The target is the molybdopterin synthase catalytic subunit from Pseudomonadota.

Target sequence: MTVTVRIQAEPFDTAGETAVLTGGRADIGAVVAFTGLCRDEGGRLAALELEHYPGMAEAEIGRIAGVAQTRWPILGLTIIHRFGRIGPGEEIVLVLAASAHRQAAFEAASFLMDYLKTHAPFWKREHLKDGTIGAWVEAKEIDDRALERWR

Starting minibinder sequence: GLREKFEFLRSLPFEEFKKYIKESENLSDEEKELLISQLDRIHEEYGESEMLRIFAIAVILVKQGYSLEEVVKVANTRWIPRLFKFHGIKVN

Predicted complex (target, then binder):
């Protein structure tokens, strides 16, 4: 059972992370990769800035990864979340879920992403192309409805 | 009032903020060590952190006698109680 949780400023390499997760083993029959990207609705965004409290993000993500492992027969998980200045179209978050069969991988990845949207302790603010800097905001209330399906 | 104290502490240069913490009469030695060590570690890795500064201010103000509820409202973040719990900071 392999679990990797990283919080980093640098872009990640999805193909490379997948190879690390599956390397040297033959018991994995499915890998689901979800990548969240920085969207630029309206073309006004210069960057999305994310801030976190080091240590707490890892602990919270580690905790929910542990919950996923008790709910599904997961063989490996990789969760990488970026912080700092992220440009439009850049990847923000990666969830890799590996299992013997596809259903567990799909459900675990979806569960983890629903939790990350609502419980990952990140502040965010927008930097607009006109020089405007938005206020720091937290996770949106809307995403709490997605979590109810996992009760 | 509370908002003016919050904004004053938020505005301090990094080294002056640390000095304020070190000289506090309301923080225990353990609380000072926690806050200073976190500030130094994160400063070395990331420069300054808004969330860490706001958390440190919240600890200072709660230990001066303000309620956690009042401080959370002024800080405008729901992460403060989670950070208190994460570090084991007792409220009054």
């Amino acid at each position: 059972m392999t679990v990797t949780v990283r919080i980093q400023a640098e872009p990640f390499d999805t193909a490379g992370e997948t190879a690390v997760l599956t390397g040297g083993r033959a018991d994995i029959g499915a890998v689901v990769a979800f990548t969240g990207l920085c969207r630029d609705e309206g073309g006004r965004l210069a960057a999305l800035e994310l801030e976190h409290y080091p240590g707490m993000a890892e602990a919270e993500i580690g905790r929910i990864a542990g919950v996923a492992q008790t709910r599904w027969p997961i063989l490996g998980l990789t969760i990488i979340h970026r912080f700092g200045r992220i440009g439009p179209g850049e990847e923000i978050v990666l969830v890799l879920a590996a299992s013997a069969h596809r259903q567990a991988a799909f459900e675990a990845a979806s569960f983890l992403m629903d939790y990350l949207k609502t419980h990952a302790p990140f502040w965010k603010r927008e930097h607009l192309k006109d020089g405007t800097i938005g206020a720091w905001v937290e996770a949106k209330e809307i995403d709490d409805r997605a979590l109810e399906r996992w009760r | 009032g509370l908002r003016e104290k919050f904004e004053f502490l938020r505005s301090l240069p990094f080294e002056e903020f640390k000095k304020y913490i070190k000289e506090s009469e309301n923080l225990s030695d353990e609380e000072k060590e926690l806050l200073i060590s976190q500030l130094d570690r994160i400063h070395e890795e990331y420069g300054e952190s808004e969330m860490l500064r706001i958390f440190a201010i919240a600890v200072i103000l709660v230990k001066q006698g303000y309620s956690l509820e009042e401080v959370v409202k002024v800080a405008n973040t729901r992460w403060i109680p989670r950070l208190f719990k994460f570090h084991g900071i007792k409220v009054n």

All structures here are predicted, and every verdict on binding is computed from them rather than measured.

The first variant, S49N, changes a binder loop serine that hydrogen bonds to target E51. The swap is predicted to stabilize binding. The asparagine rests against E51 and hydrogen bonds to the backbone of target H52, which binder M51 now also touches. Its longer amide probably reaches a backbone partner that serine cannot. S49N is carried forward in the working design.

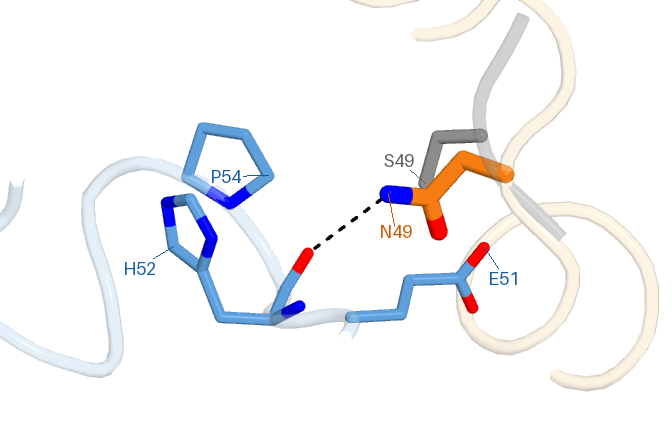
S49N near target E51, H52 and P54, with the old side chain gray, the new one orange and target residues blue. Only one of the repeated predictions is pictured each time, with dashes for its possible hydrogen bonds; the text goes by what most predictions agree on, which may be fewer bonds.

L52W replaces a leucine in binder helix 4 that lies against target Y53. The computed verdict is detrimental. Tryptophan only grazes Y53, and binder Q38 and I42 lose their contacts with that tyrosine, suggesting that the indole is too bulky to settle here.

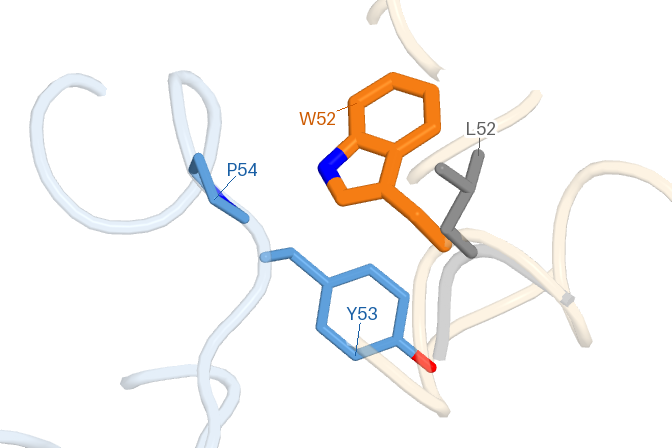
L52W beside target Y53 and P54.

R78V+F86R alters binder helix 6, where R78 bonds to target T118, E138 and D144, and F86 covers target G55 and M56. The pair leaves the modelled hold looser than in the working design. V78 keeps only the backbone hydrogen bond to E138, and R86 scarcely meets the target. Either the lost polar contacts or the lost aromatic cover could be responsible.

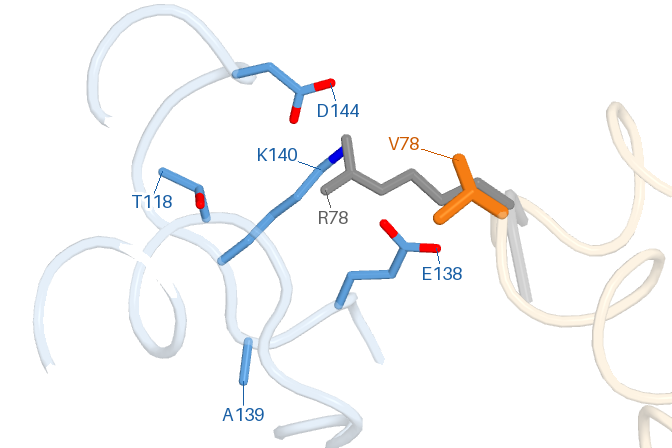
R78V among target T118, E138 and D144.

H87W exchanges a helix 6 histidine that both leans on and hydrogen bonds to target Y53. The prediction is that it destabilizes binding. Tryptophan makes both kinds of contact too, and binder F86 gains target A59, so the contacts do not explain the loss.

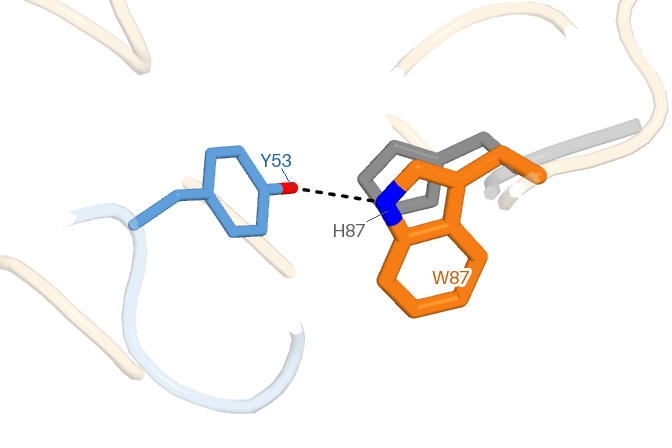
H87W beside target Y53.

R41F+M51Y changes a helix 3 arginine that skims target P54 and a helix 4 methionine that nestles among target H52, Y53, F122 and W123, its backbone bonded to target E51. This variant is computed to be severely detrimental. The binder cannot be placed reliably, so no new contacts can be read. A rigid ring may not fit where flexible methionine does, though the pair cannot establish this.

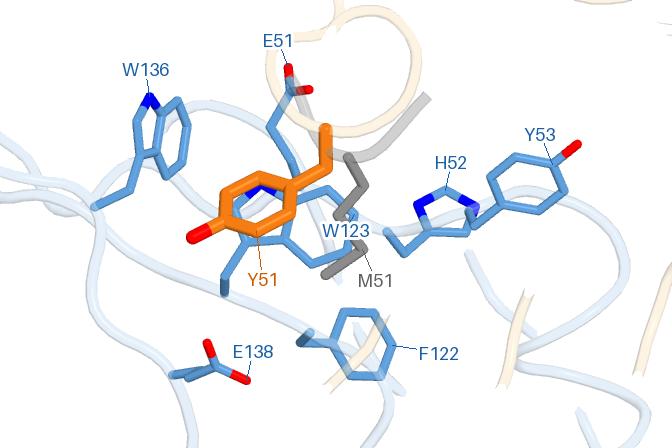
M51Y with target E51, H52, Y53, F122 and W123.

E50I+M51N replaces the same methionine and its neighbour, which lies against target W123 and W136 and bonds through its backbone to target E51. The predicted hold becomes looser. I50 touches only W136, while N51 contacts E51 and W123 but gives up target H52, Y53 and F122. A small polar amide plausibly suits this aromatic cluster poorly, but either swap could contribute.

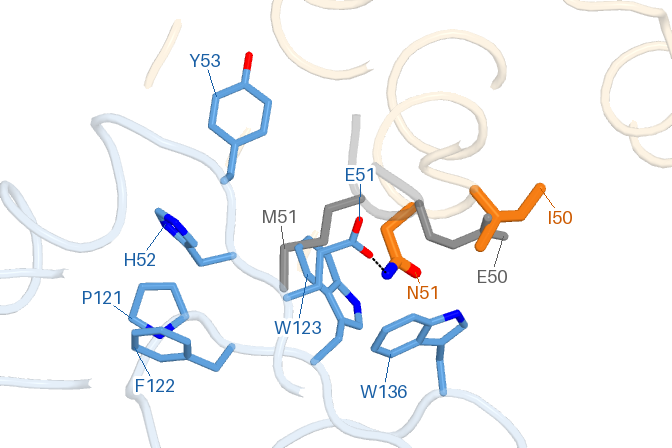
E50I+M51N with target E51, Y53, W123 and W136.

L83N alters a helix 6 leucine that spans target Y53 and M56. In the model, the change is destabilizing for binding. Asparagine retains Y53 but loses M56, and binder I42 and Y46 slip from target Y53 and P54 respectively. The nonpolar methionine probably needs a hydrophobic partner here.

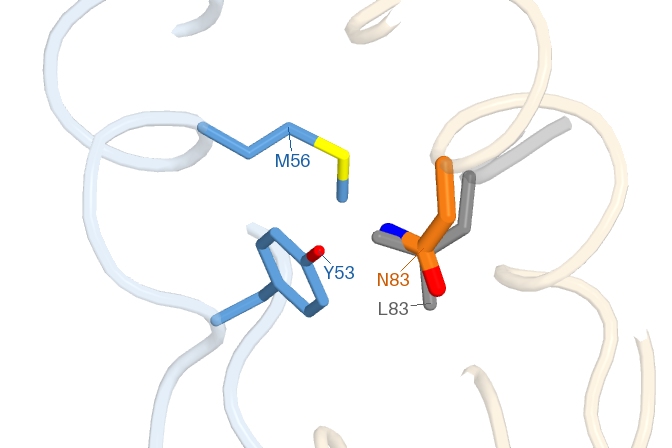
L83N beside target Y53 and M56.

E50I alone removes the glutamate that lies against target W123 and W136. The computed effect is detrimental, so the earlier pair's loss cannot simply be assigned to M51N. Isoleucine keeps both tryptophans and the backbone bond to target E51, leaving no local explanation. Changes farther away, including a lost hydrogen bond from binder R82 to the target H119 backbone, may matter.

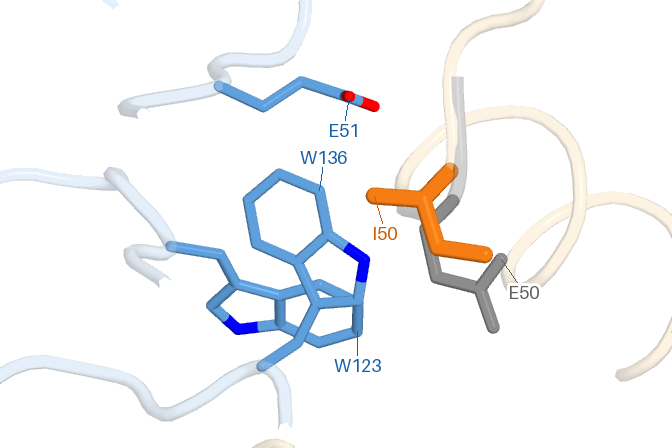
E50I with target E51, W123 and W136.

R41F alone replaces the arginine that skims target P54. It leaves the expected hold about as it was and is not retained. Phenylalanine finds no steady partner, consistent with a peripheral position. This points to M51Y, alone or in combination, as the likelier source of the large loss with R41F+M51Y.

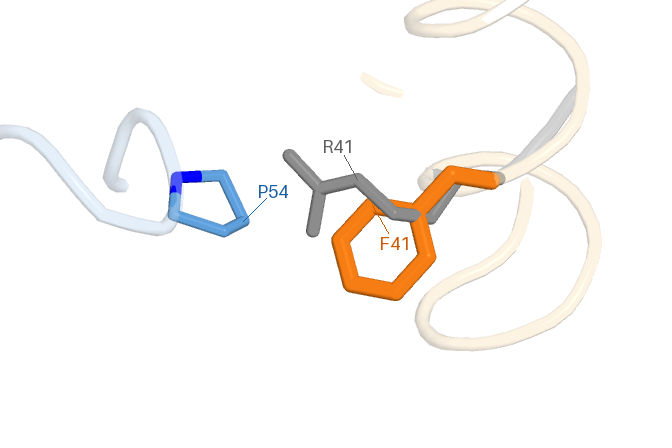
R41F near target P54.

F86I exchanges the helix 6 ring that covers target G55 and M56. It is predicted to destabilize binding. Isoleucine reaches only M56, and binder Q38 and I42 lose target Y53. Glycine leaves its backbone exposed, and a broad ring probably covers that flat surface better than a branched chain.

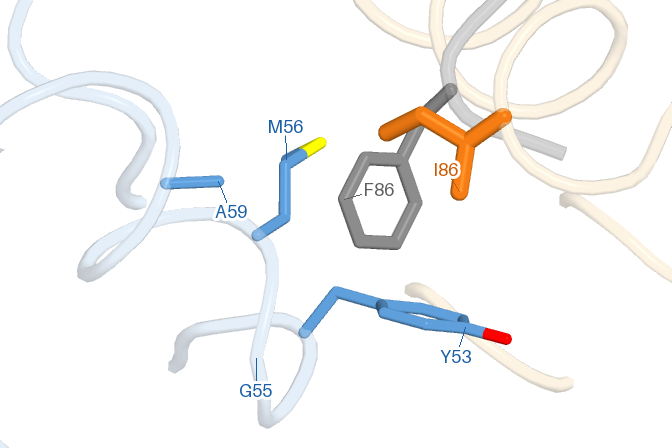
F86I with target G55, M56 and A59.

Y46E changes a helix 3 tyrosine resting on target P54 and F83. The modelled verdict is detrimental. Glutamate makes only glancing contact with these residues and target H52, presumably because a short, charged side chain is a poor match for their ring surfaces.

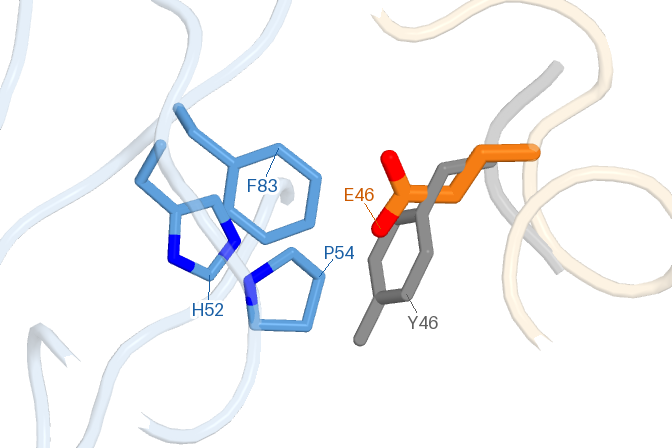
Y46E near target H52, P54 and F83.

L52A shortens the helix 4 leucine beside target Y53. It leaves the predicted hold tighter. Alanine still touches Y53, binder F55 now joins it, and binder R41 bonds to the target P54 backbone, although binder Q38 and W79 lose hydrogen bonds. Taken with L52W, this suggests that a small residue lets its neighbours settle around the tyrosine. L52A joins S49N in the working design.

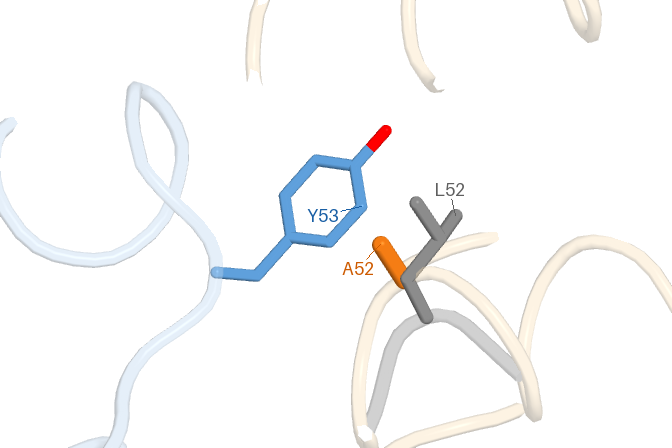
L52A beside target Y53.

E50V+F86Q replaces the glutamate against target W123 and W136 and the ring over target G55 and M56. The pair is computed to be strongly destabilizing for binding. V50 loses W123, Q86 merely brushes target Y53 and M56, and binder F55 and H87 no longer rest against Y53. Weakening two separate patches at once may account for the size of the loss.

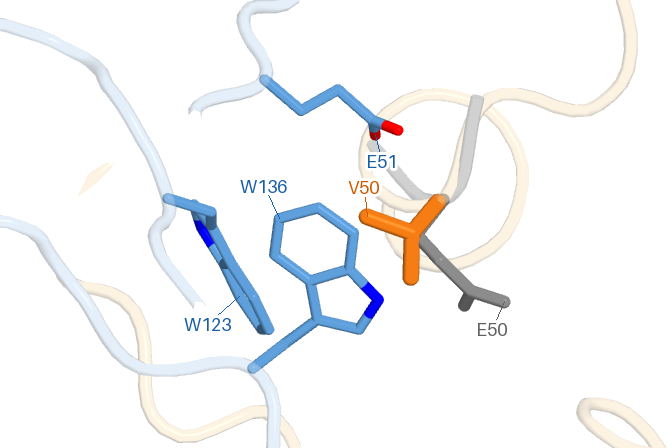
E50V with target E51, W123 and W136.

Y46K alters the tyrosine that now contacts target H52, P54 and F83. The predicted effect is detrimental. Lysine keeps only F83. Since side chains of either charge fare worse than tyrosine, the ring's broad surface is probably what this patch favors.

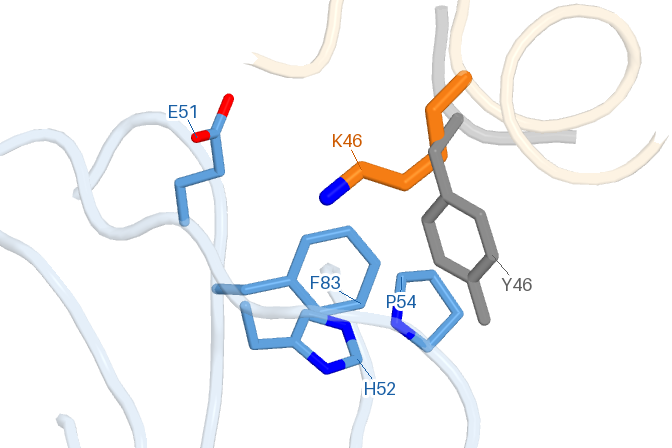
Y46K near target H52, P54 and F83.

R78S+W79F changes the beginning of helix 6, where R78 bonds to the target T118 backbone and forms a salt bridge with target E138, and W79 touches target M56 and P121. The modelled hold becomes tighter. S78 hydrogen bonds to E138 through both backbone and side chain, while F79 sits among target P121, F122, W123 and E138. The smaller residues may fit this loop more closely, though neither can be credited alone. Both enter the working design.

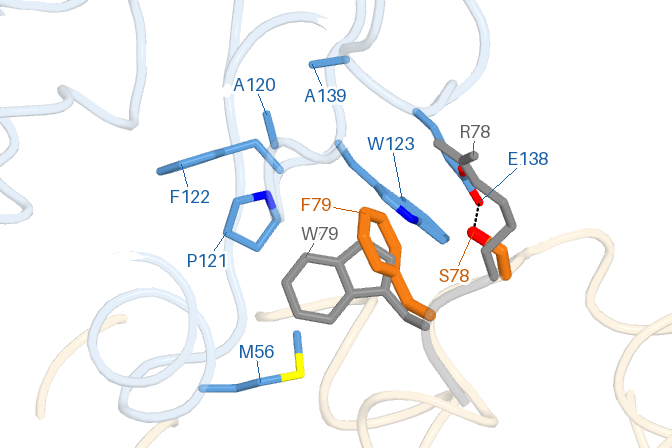
R78S+W79F with target P121, F122, W123 and E138.

F55W enlarges a helix 4 ring that touches target Y53. The swap is predicted to be neutral for binding and is not kept. Tryptophan makes the same contact, so its extra surface apparently goes unused.

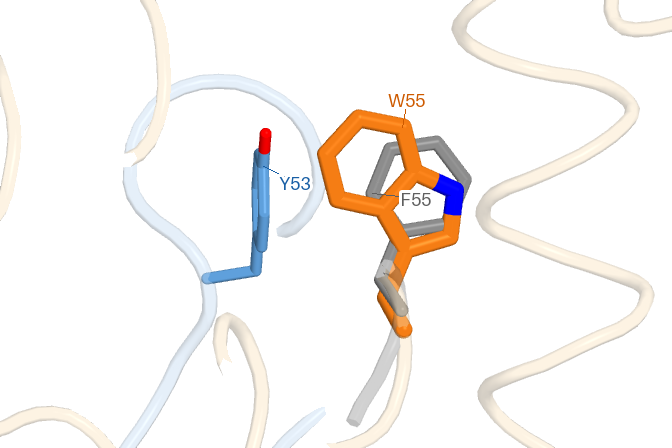
F55W beside target Y53.

T77S trims a loop threonine that lies against target W123 and hydrogen bonds to it and to target E138. The computed effect is inconsequential, and threonine stays. Serine loses only the hydrogen bond to W123, suggesting that this bond and the methyl group contribute little.

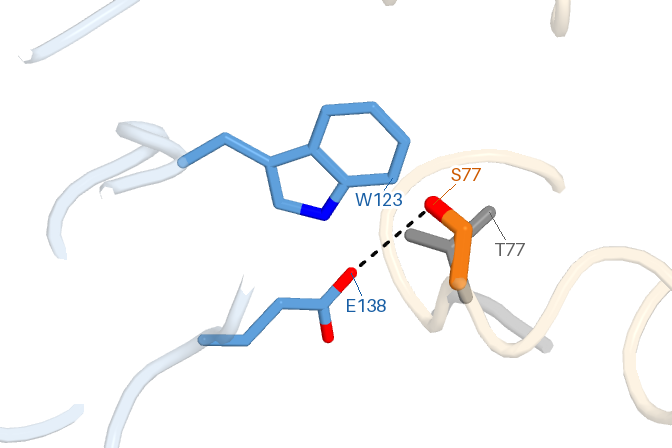
T77S near target W123 and E138.

I42M+E48Y changes a helix 3 isoleucine against target Y53 and P54 and a loop glutamate that hardly reaches target E51. The pair leaves the expected hold far looser. Both new residues keep the old partners, while binder Y46 loses target H52 and binder F55 loses Y53. These modest shifts do not readily explain so large a loss, and neither swap is isolated.

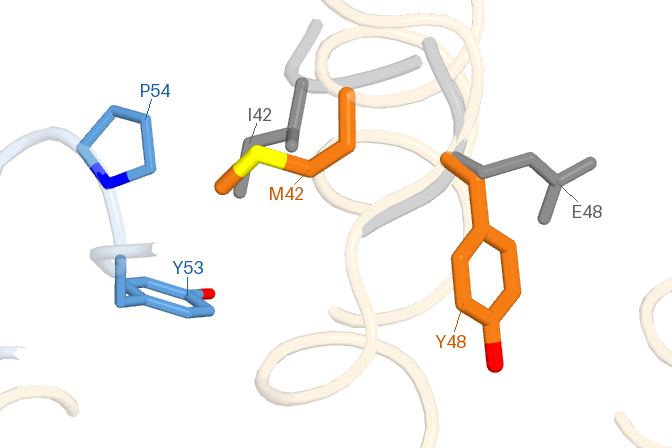
I42M+E48Y with target Y53 and P54.

The best design overall carries S49N+L52A+R78S+W79F. Its interface is modelled with confidence, and its predicted binding ranks far above that of the starting design.

Final sequence: GLREKFEFLRSLPFEEFKKYIKESENLSDEEKELLISQLDRIHEEYGENEMARIFAIAVILVKQGYSLEEVVKVANTSFIPRLFKFHGIKVN

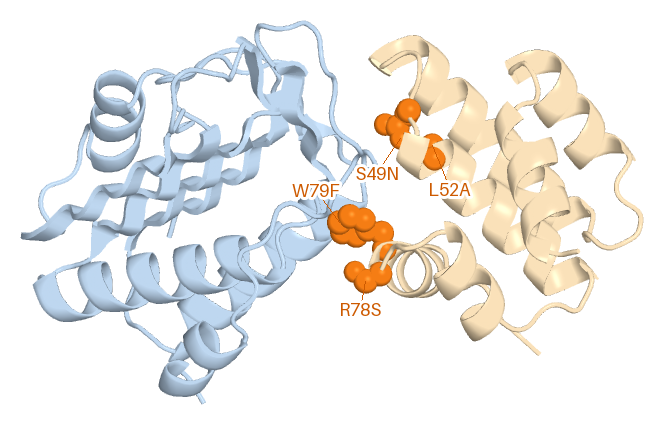
The whole final complex, with the target pale blue, the binder pale orange and side chains that differ from the start as orange spheres.

The predictions favor a binder that surrounds target Y53 and the neighbouring P54, G55 and M56 with closely fitted, mostly nonpolar side chains. On the binder, this means aromatic rings at 46 and 86, leucine at 83, histidine rather than tryptophan at 87, and a small residue at 52. I42 and M51 are best retained, although each is changed only alongside another swap.

Along the target's strands and loops, the predictions favor binder N49 reaching the H52 backbone, binder E50 lying against W123 and W136, and binder S78 and F79 together engaging E138 and the stretch from P121 to W123. Binder positions 41, 55 and 77 tolerate the single swaps tried, without predicted gain. The changes to avoid on the binder are bulk at 52, charge at 46, a small polar residue at 83, a branched hydrophobic residue at 50 and loss of the ring at 86.